User: The target is bacterial peptide deformylase: MAILKIAQMGNPVLRRKADPVPVKSIKSPMVQRFIDDLVETMREYHGVGLAAPQVHESLQVLVIEAQENPRYPQVPNIPLTVLINPTVELVSQDMEQDWEGCLSIPDIRGKVPRHREVRVRAYDREGKPLDFSAKDFFARVIQHESDHLQGILFLDRMPRLDTLTYLAEYQRYWVKE
The starting minibinder is: NKRKEYIEELENIAEFLKGPGESGKYFNKEAKKFLKELKKEDKELYEEFVKEHKKEIEKLKKQ

Co-folded model of the target and the binder:
Amino acid sequence: MAILKIAQMGNPVLRRKADPVPVKSIKSPMVQRFIDDLVETMREYHGVGLAAPQVHESLQVLVIEAQENPRYPQVPNIPLTVLINPTVELVSQDMEQDWEGCLSIPDIRGKVPRHREVRVRAYDREGKPLDFSAKDFFARVIQHESDHLQGILFLDRMPRLDTLTYLAEYQRYWVKE
Amino acid sequence: NKRKEYIEELENIAEFLKGPGESGKYFNKEAKKFLKELKKEDKELYEEFVKEHKKEIEKLKKQ
Repeated sequence: MAILKIAQMGNPVLRRKADPVPVKSIKSPMVQRFIDDLVETMREYHGVGLAAPQVHESLQVLVIEAQENPRYPQVPNIPLTVLINPTVELVSQDMEQDWEGCLSIPDIRGKVPRHREVRVRAYDREGKPLDFSAKDFFARVIQHESDHLQGILFLDRMPRLDTLTYLAEYQRYWVKE
Repeated sequence: NKRKEYIEELENIAEFLKGPGESGKYFNKEAKKFLKELKKEDKELYEEFVKEHKKEIEKLKKQ
């Protein structure tokens, strides 16, 4: 397994609309190895989500996991979730602002409004169809990661930039117990 | 059989190489590795694939 390099903001790959994975190819050794390496990369950098464009692959693959994460100590647990070719429908009109960070925008945090509930259709890593609803933090992470597949960064979702914060200042003034 | 497994993987490689966007560094490296192995293990199948996918192979070699 390998730790992949993270593409940083300004890299054109982060602004490209990602291509779908051919469904017949999902279970191929190449795709399965890539998913393994994507997961290991997310874990190495303590991310709660990671999308393929963030590792220089313009493909519709994203991974999510939150389990005793030191970067997000107060979030609910999310078991490892792999979404391939996801479609995200915004179900609720309710939006909640909360702090987000991105491995592709190091040391920066910002408050981002996200919909409280989404409906997701995708394939899992076994090539089986998924159709489920997600709420709150899980919905937030799904929206964040699926935006990467559309060439969208969390900065684009901020209505104003006055909460843009360096990590050290975020930890000093905004992180609560 | 081994040749059938090679043909299936070549089909996967062809799908990734034909996309309108640039294939990424990861999948290009994996494709190059597989094609290098195939050339040693089944030169006839390798040559058929390269001939059939000349444009895609030239694109891959530039990366």
Where do they meet?

Reply: The site combines helical target residues, including S25, M30, V31, R33, F34 and D37, with loop residues such as D19, P22 and H56 through L59. The binder presents its first two helices and the loop between them. Its F16, Y26 and F27 lie against a largely nonpolar patch, with N12 and E30 making polar contacts alongside. All structures and binding effects here are computed, and would take experiments to confirm.

User: With that design as the template, what does N12→E + G24→L do to the binder?

Reply: It is predicted to bind more weakly. Position 12, in helix 1, trades its hydrogen bond to target S25 for one to S28. In the loop, L24 reaches target L59 but loses glycine's backbone hydrogen bond to target E57. A bulky residue may suit this turn poorly, though either mutation could be responsible.

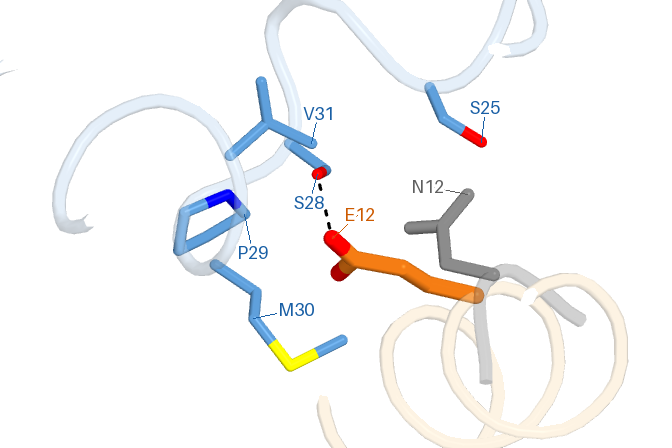
N12→E near target S25, S28 and M30, with the old side chain gray, the new one orange and target residues blue. In every panel, a dashed line is a polar contact in that particular model; the text follows the consensus of the predictions, so the two can differ.

User: What about E9→S + F16→Y, both in helix 1?

Reply: Predicted binding is weaker. Binder E9 only grazes the target, but F16 rests against target P22, S25, M30, V31 and L59, and neither replacement keeps a steady contact. Tyrosine's hydroxyl may be unwelcome in those mostly greasy surroundings.

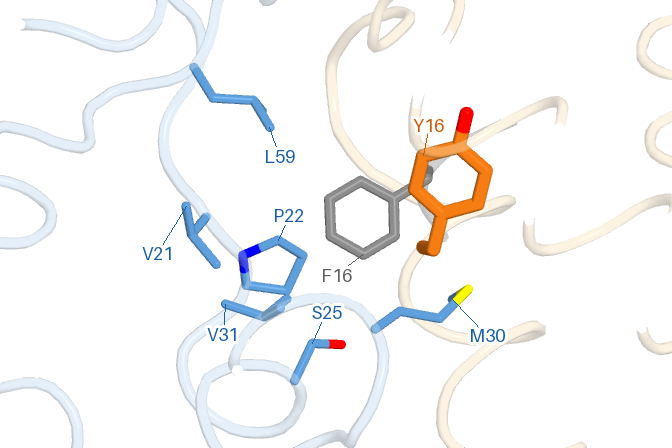
F16→Y with target P22, M30, V31 and L59.

User: And N12→S + Y26→F?

Reply: This pair is predicted to bind about as tightly as the template, which stays unchanged. Binder S12 hydrogen-bonds to target S28 instead of S25. In helix 2, removing the hydroxyl at 26 ends hydrogen bonds to target D37 and the R33 and F34 backbone, but the ring still lies against F34 and E57. Those bonds may be dispensable, or offset by binder E9's new salt bridge to target R33.

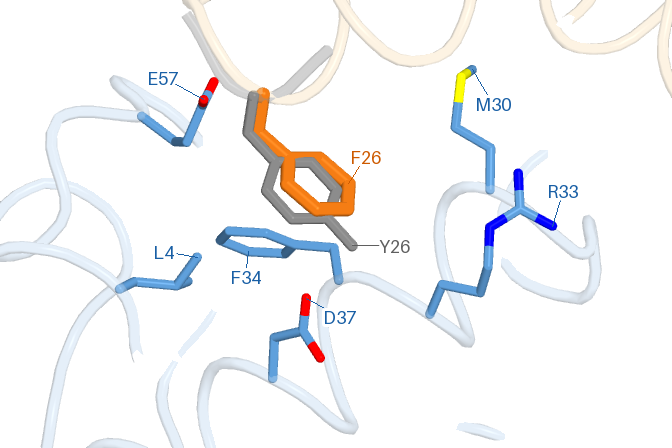
Y26→F with target R33, F34, D37 and E57.

User: How does G21→N + S23→V fare in the loop?

Reply: The design is predicted to bind more tightly and becomes the template. Binder G21 has no steady contact, whereas N21 hydrogen-bonds to target D19, S58 and the K17 backbone. An amide can both donate and accept hydrogen bonds, which suits this polar edge. Position 23 has no lasting contact before or after, so N21 is the likelier contributor, though it is not tested alone.

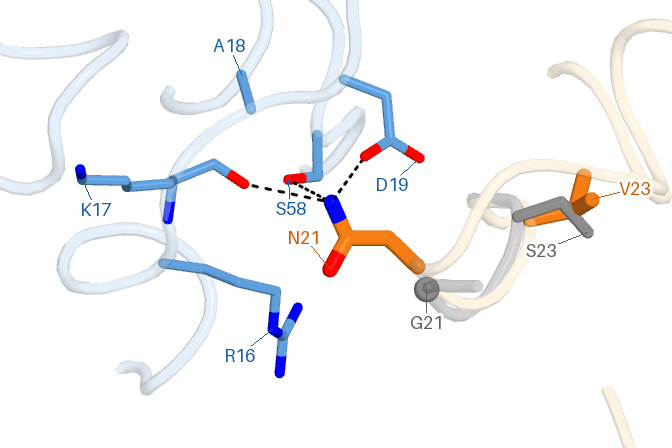
G21→N + S23→V near target K17, D19 and S58.

User: What happens with E9→V + Y26→W?

Reply: Much weaker binding is predicted. Binder V9 makes no steady contact. W26 still hydrogen-bonds to target D37 and reaches M30, but loses the bonds to the R33 and F34 backbone. In helix 1, binder N12, E15 and F16 each give up a contact while F16 finds others, suggesting that the larger ring may shift the fit.

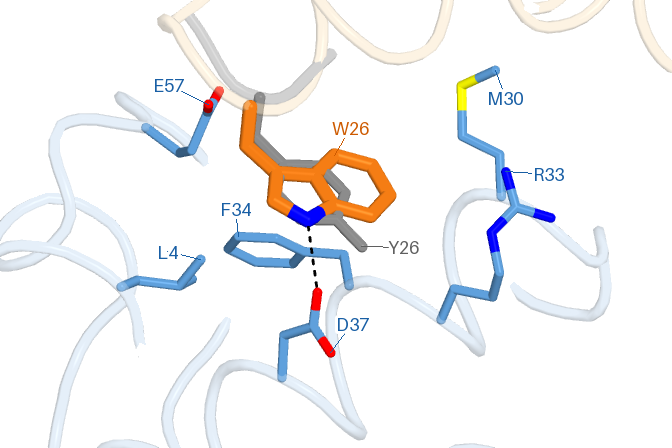
Y26→W with target M30, R33, F34 and D37.

User: Suppose the step is K25→P + K61→L.

Reply: That is predicted to bind more tightly, and both mutations enter the template. At the start of helix 2, binder P25 gives up lysine's backbone hydrogen bond to target E57 and settles against H56. Proline often suits a helix's first turn and may stiffen this junction. Position 61, in helix 4, has no steady target contact either way, so contacts cannot explain any part it plays.

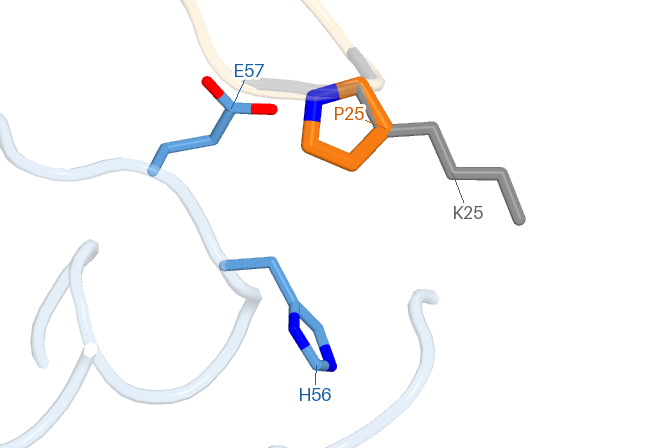
K25→P beside target H56 and E57.

User: What does N12→S + Y26→R give?

Reply: A design predicted to bind far more weakly. Binder S12 hydrogen-bonds to target S25 and S28. R26 forms a salt bridge with target D37, but also brings positive charge close to target R33. Since S12 is tolerated alongside F26, that repulsion and the missing aromatic ring are the likelier causes.

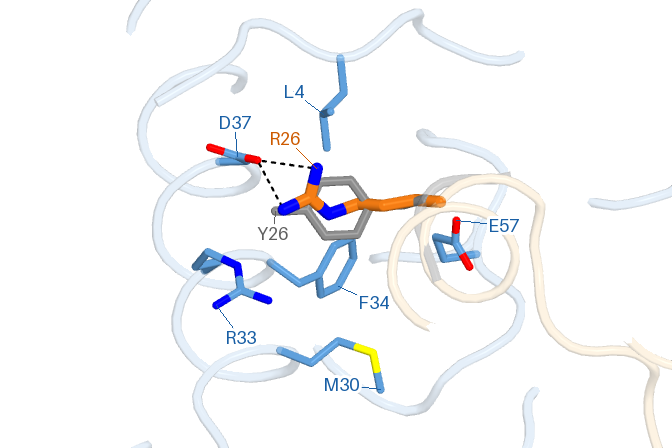
Y26→R with target R33, F34 and D37.

User: How about F16→L + F27→W?

Reply: The prediction is weaker binding. Binder L16 only brushes target P22, where phenylalanine covers P22, V31 and L59. In helix 2, W27 meets the same target residues as F27: M30, V31, F34, E57 and L59. The cost could come from lost coverage at 16 or crowding at 27, and this step cannot separate them.

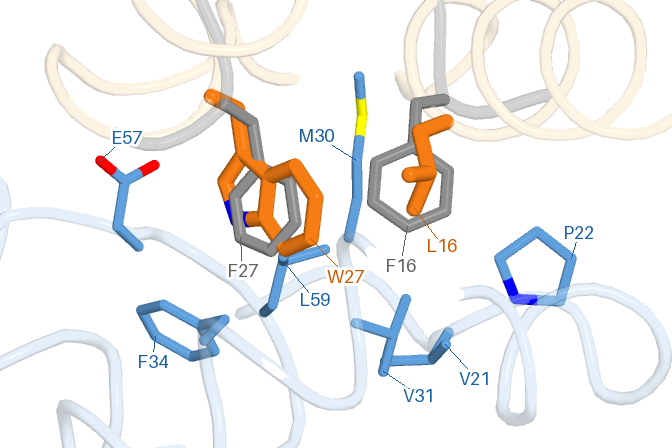
F16→L + F27→W with target P22, M30, V31, F34 and L59.

User: And F27→Y + E30→Q?

Reply: Together they are predicted to bind much more weakly. Binder Y27 keeps its nonpolar neighbors but loses target E57, and its hydroxyl may be costly to bury. Neutral Q30, also in helix 2, still touches target M30 but cannot keep glutamate's salt bridge to R33. Both changes could contribute.

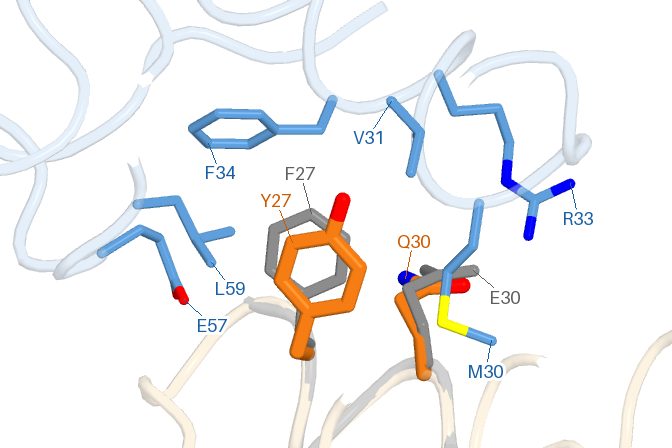
F27→Y + E30→Q with target M30, R33, F34 and E57.

User: What comes of N12→T + Y26→F?

Reply: Tighter binding is predicted, so this is the new template. Binder T12 keeps the hydrogen bond to target S25 and adds contact with M30, plausibly through its methyl group. F26 again sheds tyrosine's hydroxyl bonds while lying against target R33, F34 and E57. Binder E9 and F27 gain hydrogen bonds involving the backbone, to target M30 and E57 respectively. The earlier tie with S12 and F26 hints that threonine helps, but that was on a different template.

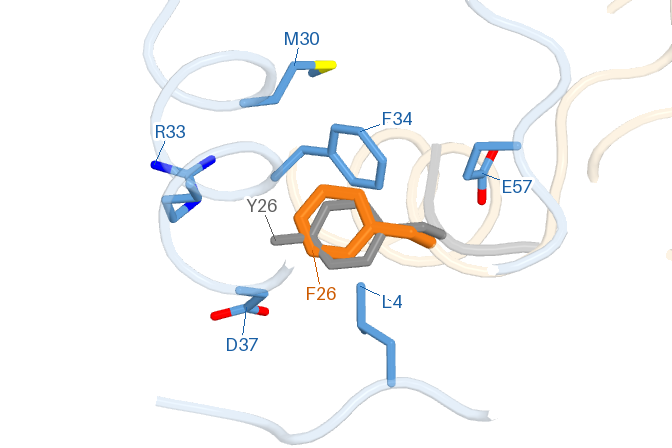
Y26→F with target R33, F34, D37 and E57.

User: What is the effect of F16→L + H53→N?

Reply: This version is predicted to bind more tightly and is carried forward. Binder L16 keeps only target L59, losing P22 and V31, while binder E9 gains a hydrogen bond to target S28. Loop position 53 has no steady target contact with either side chain. The contacts do not readily explain the gain, but leucine is evidently acceptable here, which casts suspicion on W27 in the earlier pairing.

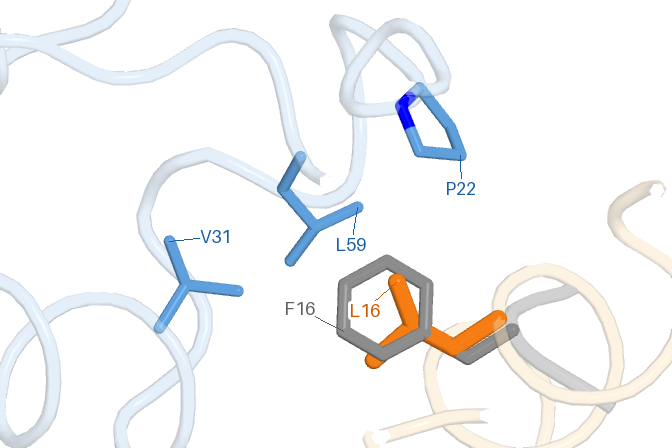
F16→L with target P22, V31 and L59.

User: Back in the loop, what about G19→F + V23→Q?

Reply: The pair is predicted to bind more weakly. Binder G19 only skims target D19, while F19 lies against D19, P22 and L59. Position 23 remains marginal to target E57, and binder E9 loses its bond to target S28. The added contact brings no net benefit, perhaps because the loop needs glycine's flexibility.

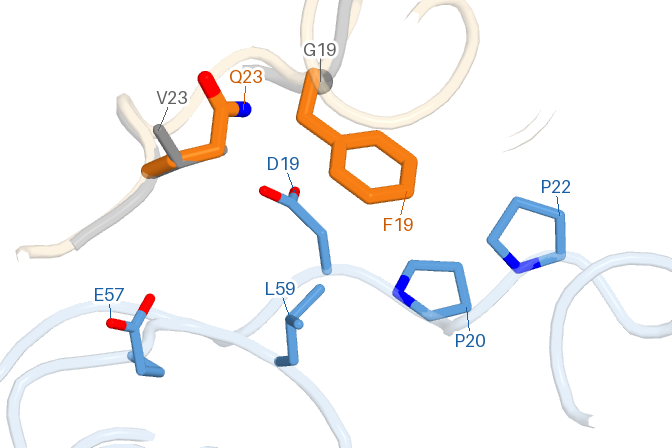
G19→F + V23→Q near target D19, P22, E57 and L59.

User: And G24→N + F26→Y?

Reply: Predicted binding becomes far weaker. Binder Y26 recovers its hydroxyl bonds, but N24 exchanges the backbone bond to target E57 for a bond to the S58 backbone. Binder N21 loses its backbone-involving bonds to target K17 and D19, and binder P20 leaves D19. As earlier templates accommodate tyrosine, a loop distorted by replacing glycine seems the likelier cause.

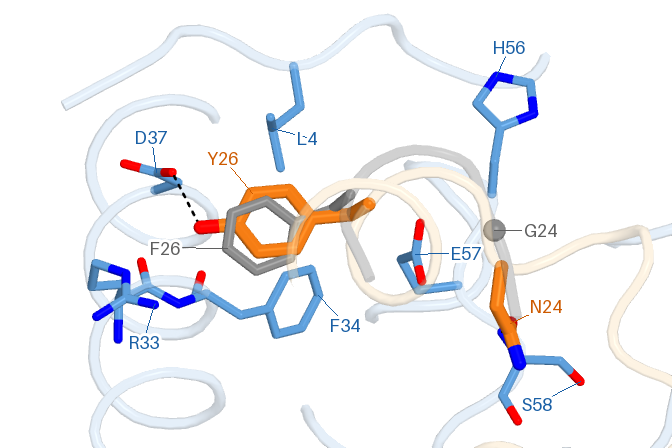
G24→N + F26→Y with target F34, D37, E57 and S58.

User: How does E11→R + E30→L turn out?

Reply: It is predicted to bind much more weakly. In helix 1, binder R11 loses glutamate's faint contact with target K24. L30 touches target M30 and R33 but forms no salt bridge, and binder E9 and T12 lose their hydrogen bonds. Like the Q30 step, this suggests that negative charge beside target R33 matters, although neither step isolates it.

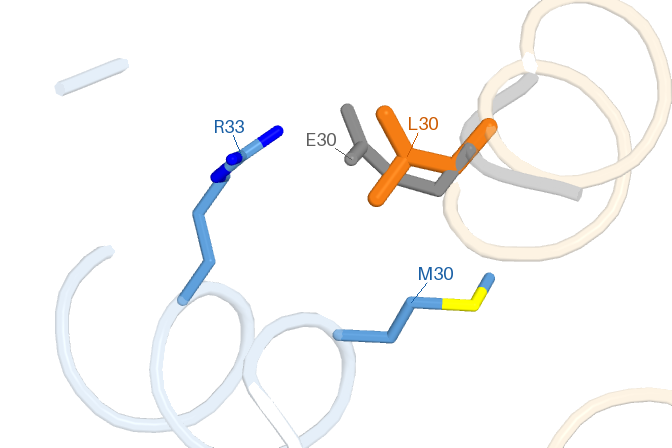
E30→L with target M30 and R33.

User: What about P25→K + F27→N?

Reply: Far weaker binding is predicted, and the binder has no reliable placement from which to read new contacts. The mutations remove the proline against target H56 and the ring among target M30, V31, F34 and L59. Lysine at 25 is present in the starting design, so putting a small polar residue in that greasy patch is probably the main problem.

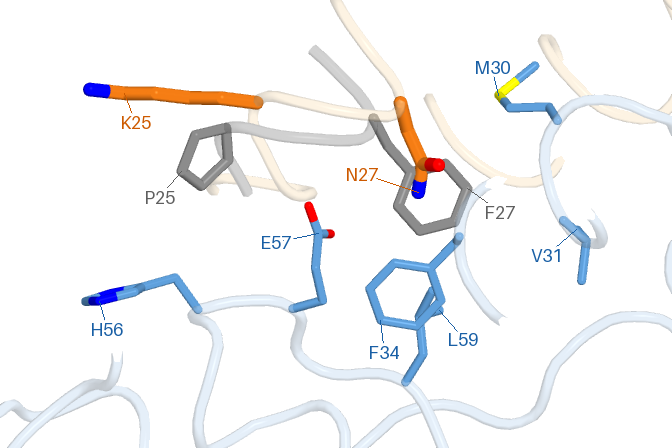
P25→K + F27→N with target M30, V31, F34, H56 and L59.

User: And I13→M + F27→W?

Reply: This design is predicted to bind much more weakly. In helix 1, binder I13 rests against target M30, which M13 hardly reaches. W27 keeps phenylalanine's neighbors but loses the backbone bond to target E57, and binder E9 loses its hydrogen bonds. Both W27 designs fall behind, consistent with a ring too large for the space, though M13 may share the blame.

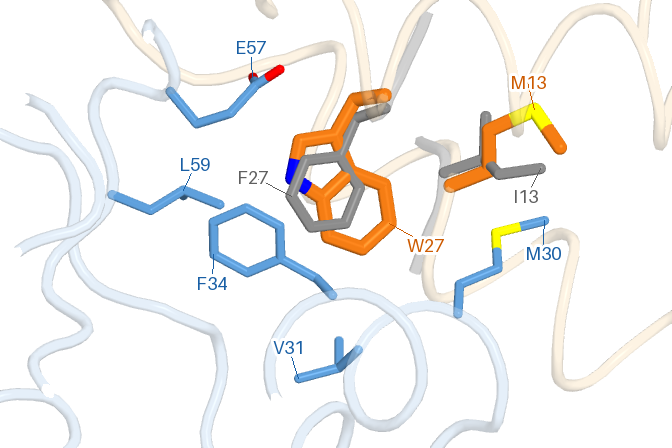
I13→M + F27→W with target M30, V31, F34 and L59.

User: Which design is best overall?

Reply: The template carrying N12→T + F16→L + G21→N + S23→V + K25→P + Y26→F + H53→N + K61→L. It is predicted to bind far more tightly than the start, with a confidently modelled interface.
Its sequence is: NKRKEYIEELETIAELLKGPNEVGPFFNKEAKKFLKELKKEDKELYEEFVKENKKEIEKLLKQ

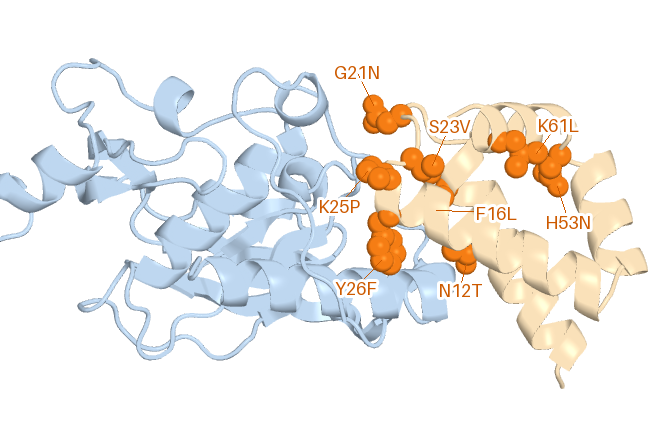
The final complex, with the target pale blue, the binder pale orange and side chains that differ from the start as orange spheres.

User: So what does this target want from a binder?

Reply: The predictions favor a snug nonpolar center with polar anchors around it, although paired mutations leave individual credit uncertain. The center has phenylalanine at binder 27 among target M30, V31, F34 and L59, and phenylalanine or tyrosine at 26 against target F34. Binder I13 and L16 add nonpolar contact with target M30 and L59.

Around it, they favor threonine at binder 12 by target S25, asparagine at 21 by target D19 and S58, and glutamate at 30 by target R33, with binder E9 bonding to target S28 and M30. The loop does best with glycines at 19 and 24, leading into proline at 25.

They disfavor tryptophan at 26 or 27, tyrosine at 16, polar groups at 27, positive charge beside target R33, and larger residues in place of those glycines, even when these add contacts.